# A minibinder against PhnH

The target was PhnH, a subunit of alpha-D-ribose 1-methylphosphonate 5-triphosphate synthase from Betaproteobacteria. Its site combined a helix bearing hydrophobic and basic side chains with neighbouring loops and strands.

Target sequence: MNANMLSTLGAGFTHAALGSQAVFRSALRALAHPGQVVELSHDAQVPSHGHGASAALLLALLDPDCRLWLSPSLAGSDAAAWLRFHTGCVLVDEPAQAQFAWIGEGDACPPLGAFAQGSDAYPDQSATCVIDVMDVSAPAEGSTPRWTLRGPGIKDRNAIAVEGLAPAFSTQWSANHALFPRGVDVFLAAPQRIVGLPRTTRIEQEA

Starting 74-residue binder: MKKKYKVYFDKEKNVLVFEREDGSKAEIYLNSKKGKFTFFSDFEPSEDELDIIEFFILNPYKLENEERVFEIEE

Predicted structure:
């Protein structure tokens, strides 16, 4: 990374308060309706690395008190400088120290148990992890992998198709779900849309 | 039709409780930091319900140890 990279950082939201509030509402909707695909509309000039939906989400959620862990491809990219500049967040080297994590597409995700898990009294002290995936969508015939979701916030069942997520994720998610009220919450992000997975959601992966 | 909701806050645990008339609940755990929250819900909130929930996530001090009752036209 050379010195001129900082001079090319994109702007944040055109209207900081309104843009941030709109994205916050999308994040809230995604966690309140687990598995519902939420289109994430924003006007930020997001970094060239990482999904734009993820960058916009973190732009809205981070402040100077927040500790952020970035997976290797993002840590070495314009995404790190962009988020520090616009949010004032503190980058940390250890997953266990982070309140938020951003895992780039194709990067290895640490085991979910390596992040802060919160406590029985303060489950909100856990990490919120944003994981870039190739796609999240309403399921179509032949989609793989296809997940059936159940639990709080879901009337009966919901279904999504997720592409570009490591096969081991569903096993780690089952362990994470079993730690309730501890555990992490996850956003799965495609380039322009997100799905929320609060720790209370059960996932059944279809073969 | 008007619907009534109860909203109250447990400051010791930073738990915002949004409760429907049928007793189903959304529990939002807050720390003191902006933007960080954990959300557990027994139901699928409507957009009007999310308006109320969002307001108190962003302004938790507005409860001031009071139970708040809201009526919303649908």
């Amino acid at each position: 990374m050379n010195a001129n990279m900082l001079s090319t950082l994109g702007a944040g939201f055109t209207h900081a308060a309104l843009g941030s509030q709109a994205v916050f509402r999308s994040a809230l909707r995604a966690l309140a309706h687990p598995g519902q695909v939420v289109e994430l509309s924003h006007d930020a000039q997001v970094p060239s690395h990482g999904h734009g939906a993820s960058a916009a989400l973190l732009l809205a959620l981070l402040d100077p008190d927040c500790r952020l862990w970035l997976s290797p491809s993002l840590a070495g990219s314009d995404a790190a400088a962009w988020l520090r500049f616009h949010t004032g967040c503190v980058l940390v080297d250890e997953p266990a120290q982070a309140q938020f994590a951003w895992i780039g597409e194709g990067d290895a995700c640490p085991p979910l148990g390596a992040f802060a898990q919160g406590s029985d009294a303060y489950p909100d002290q856990s990490a919120t992890c944003v994981i870039d995936v190739m796609d999240v969508s309403a399921p179509a015939e032949g989609s793989t992998p296809r997940w059936t979701l159940r639990g709080p916030g879901i009337k009966d069942r919901n279904a999504i198709a997720v592409e570009g997520l490591a096969p081991a994720f569903s096993t780690q998610w089952s362990a994470n779900h079993a730690l309730f009220p501890r555990g992490v919450d996850v956003f799965l992000a495609a380039p322009q849309r997100i799905v929320g997975l609060p720790r209370t959601t059960r996932i059944e992966q279809e073969a | 039709m008007k619907k009534k909701y109860k909203v109250y806050f447990d400051k010791e645990k930073n738990v915002l409780v949004f409760e429907r008339e049928d007793g189903s609940k959304a529990e939002i755990y807050l720390n003191s930091k902006k933007g960080k929250f954990t959300f557990f819900s027994d139901f699928e909130p409507s957009e009007d319900e999310l308006d109320i929930i969002e307001f108190f996530i962003l302004n938790p001090y507005k409860l001031e140890n009071e139970e708040r009752v809201f009526e919303i036209e649908e």

The binder's helix lay against target F24, R25, L28 and R29, while its fourth strand and the preceding loop reached target P123, D124 and R199. All structures and binding effects described here were computed, and none was measured.

## The fourth strand and the preceding loop

The first mutant combined E12W, T38H, P45M and I53F. Binder T38 had hydrogen-bonded to target R199 and P45 had rested on target A32, whereas E12 and I53 made little or no contact. The mutant ranked worse than the starting design, which remained the reference, the best design so far. H38 bonded to target D185 instead, and M45 lost A32. Either change could have contributed.

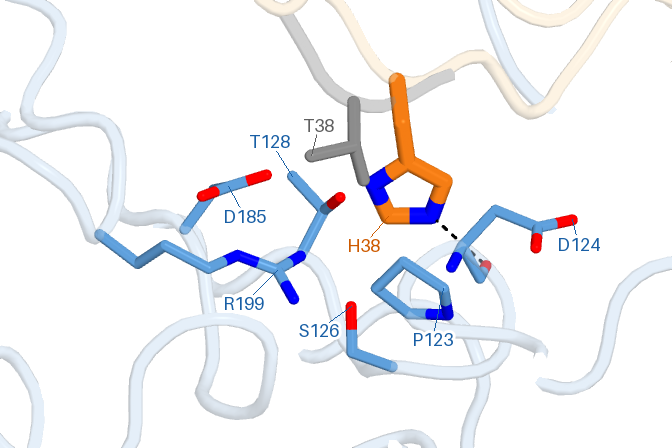
T38H near target D124, D185 and R199, with the old side chain gray, the new one orange and target residues blue. The close-ups each come from a single predicted structure, whose polar contacts are dashed; only those that persist from model to model count as bonds in the text.

Next came K36I, T38M and L58A. Binder K36 had lain against target F100, hydrogen-bonding to T128 and the backbone of D124 and S126. T38 had bonded to target R199, and L58 had touched target F24. This set scored far below the reference. I36 moved to target F24, L28 and L31, M38 met R199 without a hydrogen bond, and A58 lost contact. Isoleucine cannot replace lysine's hydrogen bonds, which probably explained part of the drop.

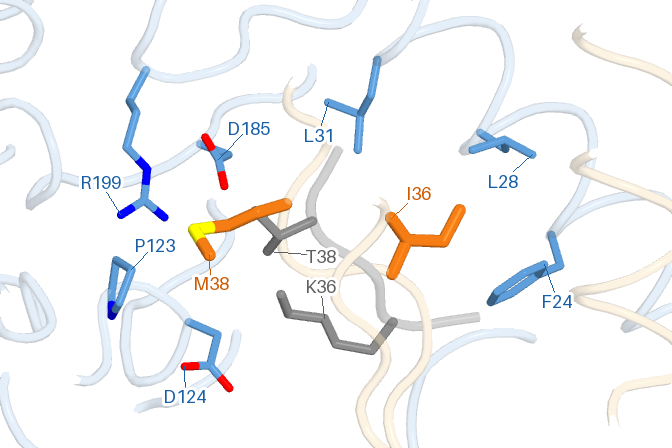
K36I and T38M near target F24, L28, D124 and R199, with the old binder overlaid on the new pose.

K34P alone replaced a loop lysine that grazed target L61, D63 and C66. It was predicted to be beneficial and was carried forward. P34 only brushed D63, but binder S32 gained packing against target D124, and binder E44 a hydrogen bond to target N158. Proline restricts the backbone, so it may have steadied the loop.

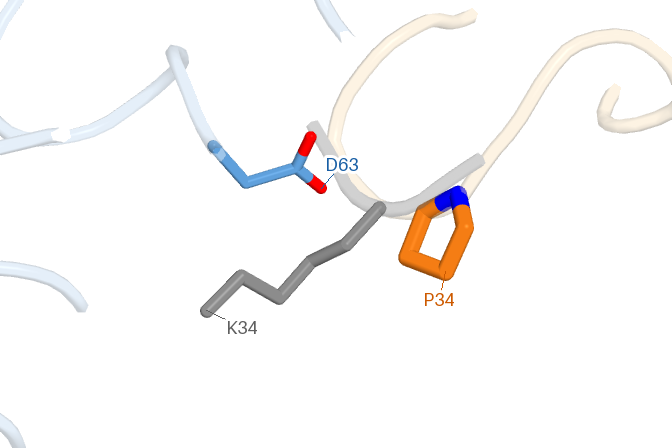
K34P beside target D63.

K33H, T38Q and E47Q altered residues that had, respectively, touched target C66, bonded to R199 and formed salt bridges with R25 and R29. Together they were expected to reduce affinity sharply. H33 and Q38 kept those partners, but Q47 hardly reached the arginines, and binder N31 and S32 lost their backbone bonds to target D124. Removing the negative charge was a plausible cause.

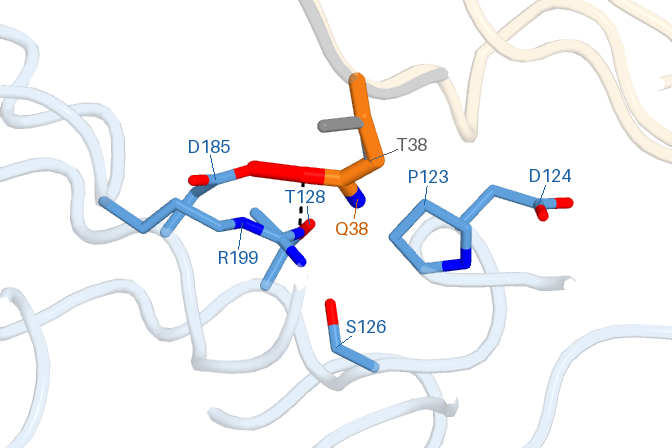
T38Q among target P123, D124 and R199.

Another mutant carried S32L, D51N and I57Y. Binder S32 had bonded through its backbone to target D124, D51 had paired with target R25, and I57 had covered target F24 and L28. The combination ranked worse. L32 scarcely met D124, N51 traded the salt bridge for a hydrogen bond to target R29, and Y57 retained only F24, so the cost may have been shared.

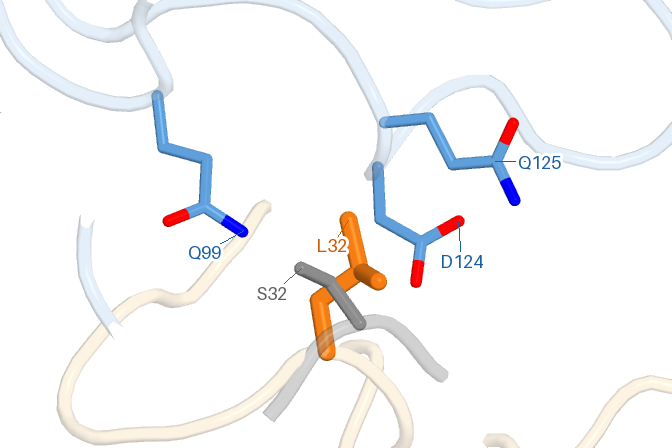
S32L near target Q99, D124 and Q125.

S32D, T38V and D42N followed. S32 had bonded to target D124 and T38 to target R199, while D42 had skimmed target G153. This mutant scored above the reference and replaced it. D32 and N42 made little or no contact, but V38 nestled against target P123, D124 and R199, and binder N31 now bonded to D124 through its side chain. Valine, shaped much like threonine, may have offset the lost bond with packing, though no mutation was isolated.

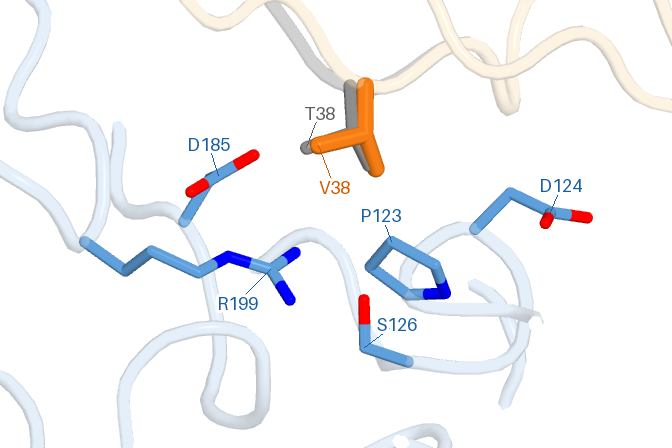
T38V among target P123, D124 and R199.

V7I, L30P, V38T and F40Y were then applied together. V7 and L30 had made little or no contact, V38 had met target P123, D124 and R199, and F40 had sat among target P123, F180, R199 and T200. The set was predicted to be strongly deleterious. T38 and Y40 both hydrogen-bonded to R199, and both lost P123. That lost packing, or backbone strain from P30, might have been responsible.

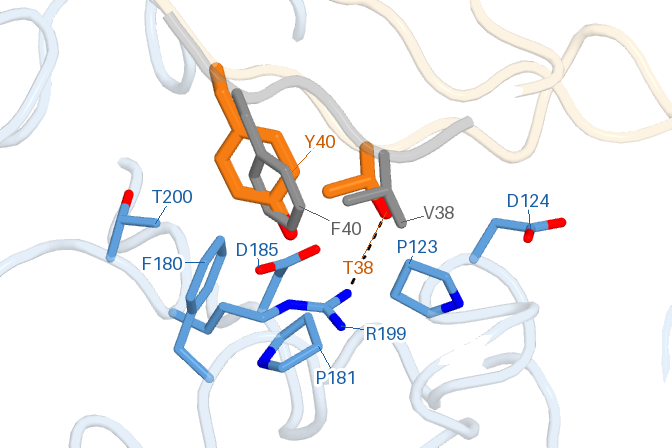
F40Y and V38T near target P123, F180, R199 and T200.

## The binder's helix and surrounding loops

N31Q, E44V, E47K and L50R spanned the interface. N31 had bonded to target D124 and E44 to the backbone of target K155, while E47 and L50 had engaged target R25 and R29. The mutant ranked far worse. It could not be placed reliably on the target, so its contacts were unknown. Repulsion between the new positive charges and the arginines was a reasonable suspect.

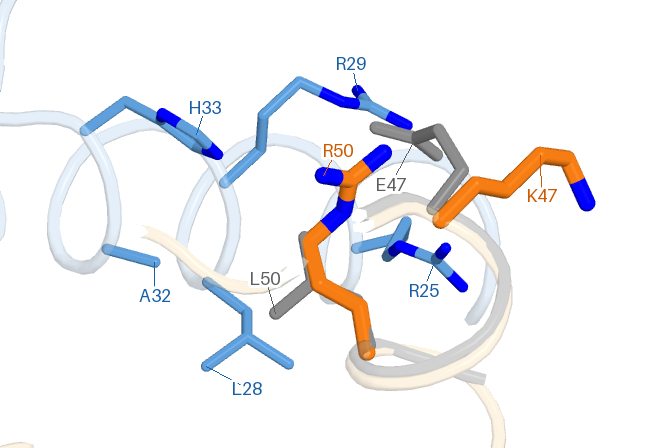
L50R and E47K overlaid on the earlier pose, near target R25, L28 and R29.

K13R changed a loop residue with no lasting target contact. It was predicted to be neutral and was not kept. R13 also stayed clear of the target, as suited a conservative change outside the interface, although binder V38 lost its contact with target P123.

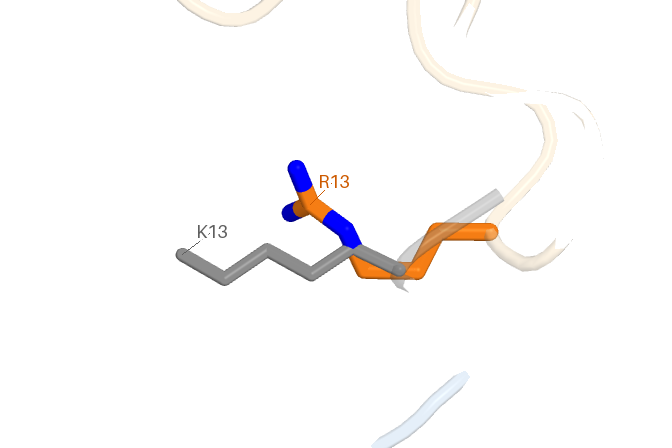
K13R, with no target residue close enough to draw.

G35L, E47Q, D51E and L58Y came next. G35 had lightly touched target F24, L61, D63 and F100, both acids had paired with target R25, and L58 had leaned on F24. The result fell far below the reference. The binder shifted, with L35 and Y58 against F24, and neither Q47 nor E51 formed a salt bridge. Lost charge pairing and added bulk at the glycine were both possible causes.

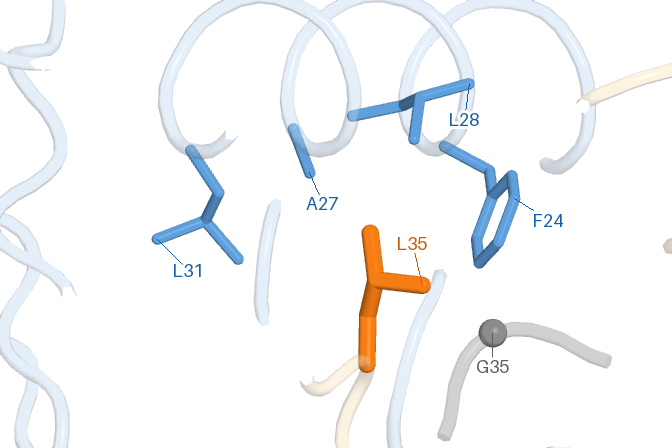
G35L near target F24, A27, L28 and L31, with the old binder overlaid on the new pose.

L30N, N31K and K36R all lay in one loop. L30 had brushed target D124, N31 had bonded to it, and K36 had bonded to target S126 and T128. These mutations were expected to reduce affinity. K31 held D124 through its backbone, while R36 lay against target C66, Q99 and F100 without lysine's hydrogen bonds. Positive charge alone seemed insufficient at position 36.

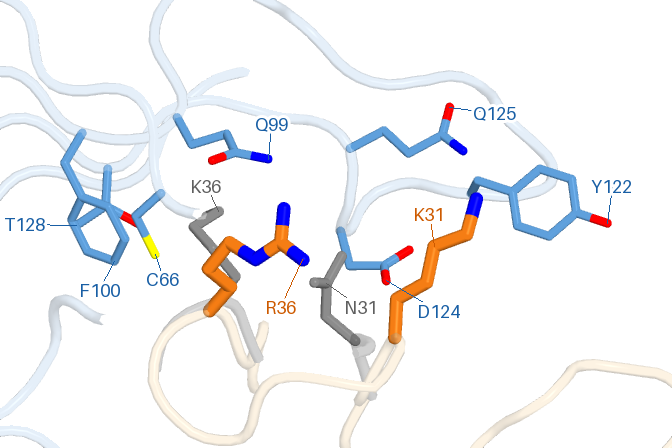
K36R and N31K near target Q99, F100, D124 and T128.

## The strand and its link to the helix

E44I replaced a glutamate that had lain along target G153, I154 and K155 and bonded to the K155 backbone. It scored level with the reference, which was retained. I44 kept the packing without the bond, suggesting that neither the charge nor that bond was essential.

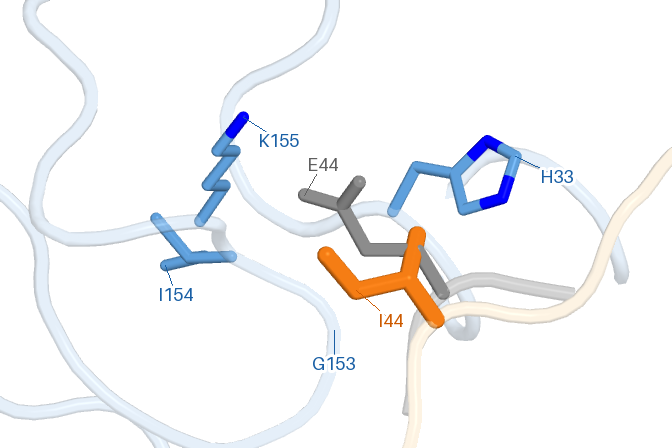
E44I beside target H33, G153, I154 and K155.

K36Y, V38Y and P45M changed the lysine bonded to target S126 and T128, the valine against target P123, D124 and R199, and the proline on target A32. A large loss of affinity was predicted. Y36 touched only target Q99, Y38 lost D124, and M45 again lost A32. The tyrosines probably fitted poorly where a slender hydrogen-bond donor and a small side chain had been.

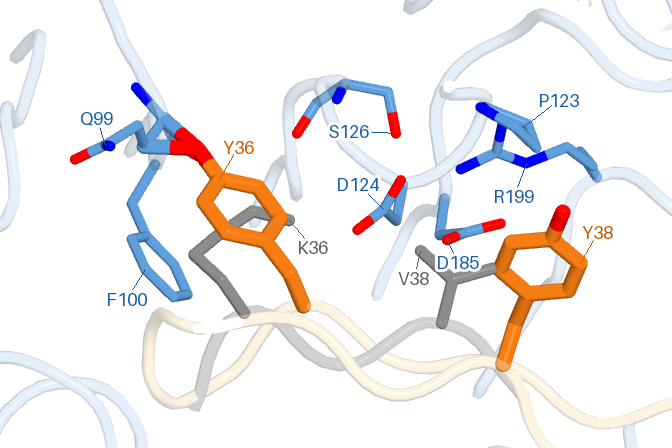
K36Y and V38Y near target Q99, F100, P123 and R199.

F39I, P45Y and E54D faced the target's helix. F39 had covered target L28 and A32, P45 had met A32, and E54 had lain across target F24 and L28 while pairing with R25. The mutant ranked worse. Y45 preserved proline's contacts, but I39 lost its own, and D54 merely touched R25. The shorter side chains apparently lacked the necessary reach.

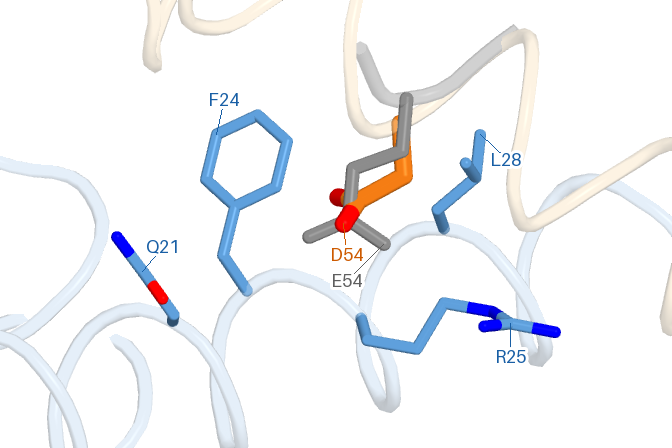
E54D near target Q21, F24, R25 and L28.

F9L, K33S, V38T and E44F were also combined. F9 had no stable target contact, K33 had engaged target P64 and C66, V38 had met target P123, D124 and R199, and E44 had followed target G153 to K155. This mutant was predicted to be beneficial and became the reference. L9 remained out of contact, S33 bonded to target D63, and T38 bonded to the backbone of P123 and D124. F44 settled against target H33, G153 and K155, while binder F43 gained a backbone bond to G153. Any of these could have helped, and V38T had also appeared in a much poorer mutant, so it could not be credited alone.

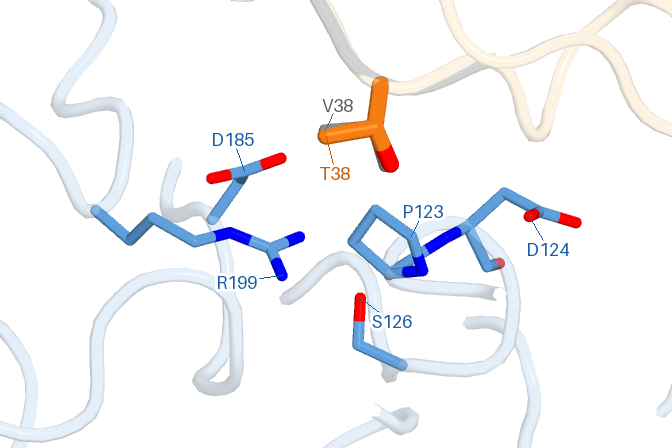
V38T among target P123, D124, S126 and R199.

## The whole interface

That mutant was the best overall and ranked far better than the start. It carried F9L, S32D, K33S, K34P, D42N and E44F, with position 38 back at threonine.

Final sequence: MKKKYKVYLDKEKNVLVFEREDGSKAEIYLNDSPGKFTFFSNFFPSEDELDIIEFFILNPYKLENEERVFEIEE

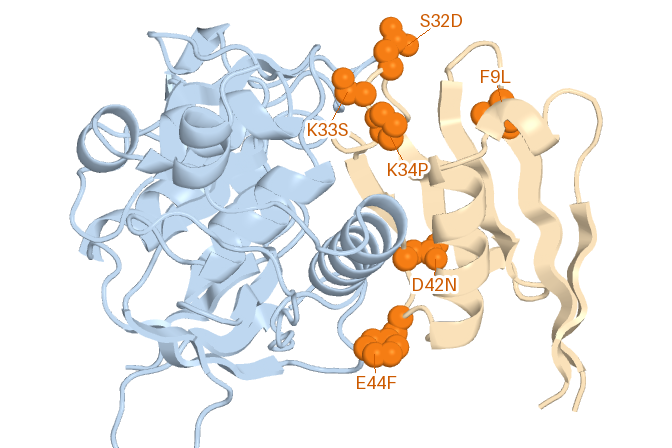
The final complex, with the target pale blue, the binder pale orange and side chains that differ from the start as orange spheres.

Most mutations came in groups, so preferences at single positions remained inferences. Against target R25 and R29, the predictions favored acidic binder residues E47, D51 and E54. Binder F37, F39, L50, I57 and L58 supplied hydrophobic cover for the same target helix. Around target P123 and D124, the predictions favored lysine at binder position 36, a small branched threonine or valine at 38, and phenylalanine at 40. Proline suited position 34, and position 44 accepted hydrophobic side chains. The predictions disfavored designs that replaced K36, enlarged residue 38, shortened F39 or E54, or put neutral or positive residues in place of the acids facing the target's arginines.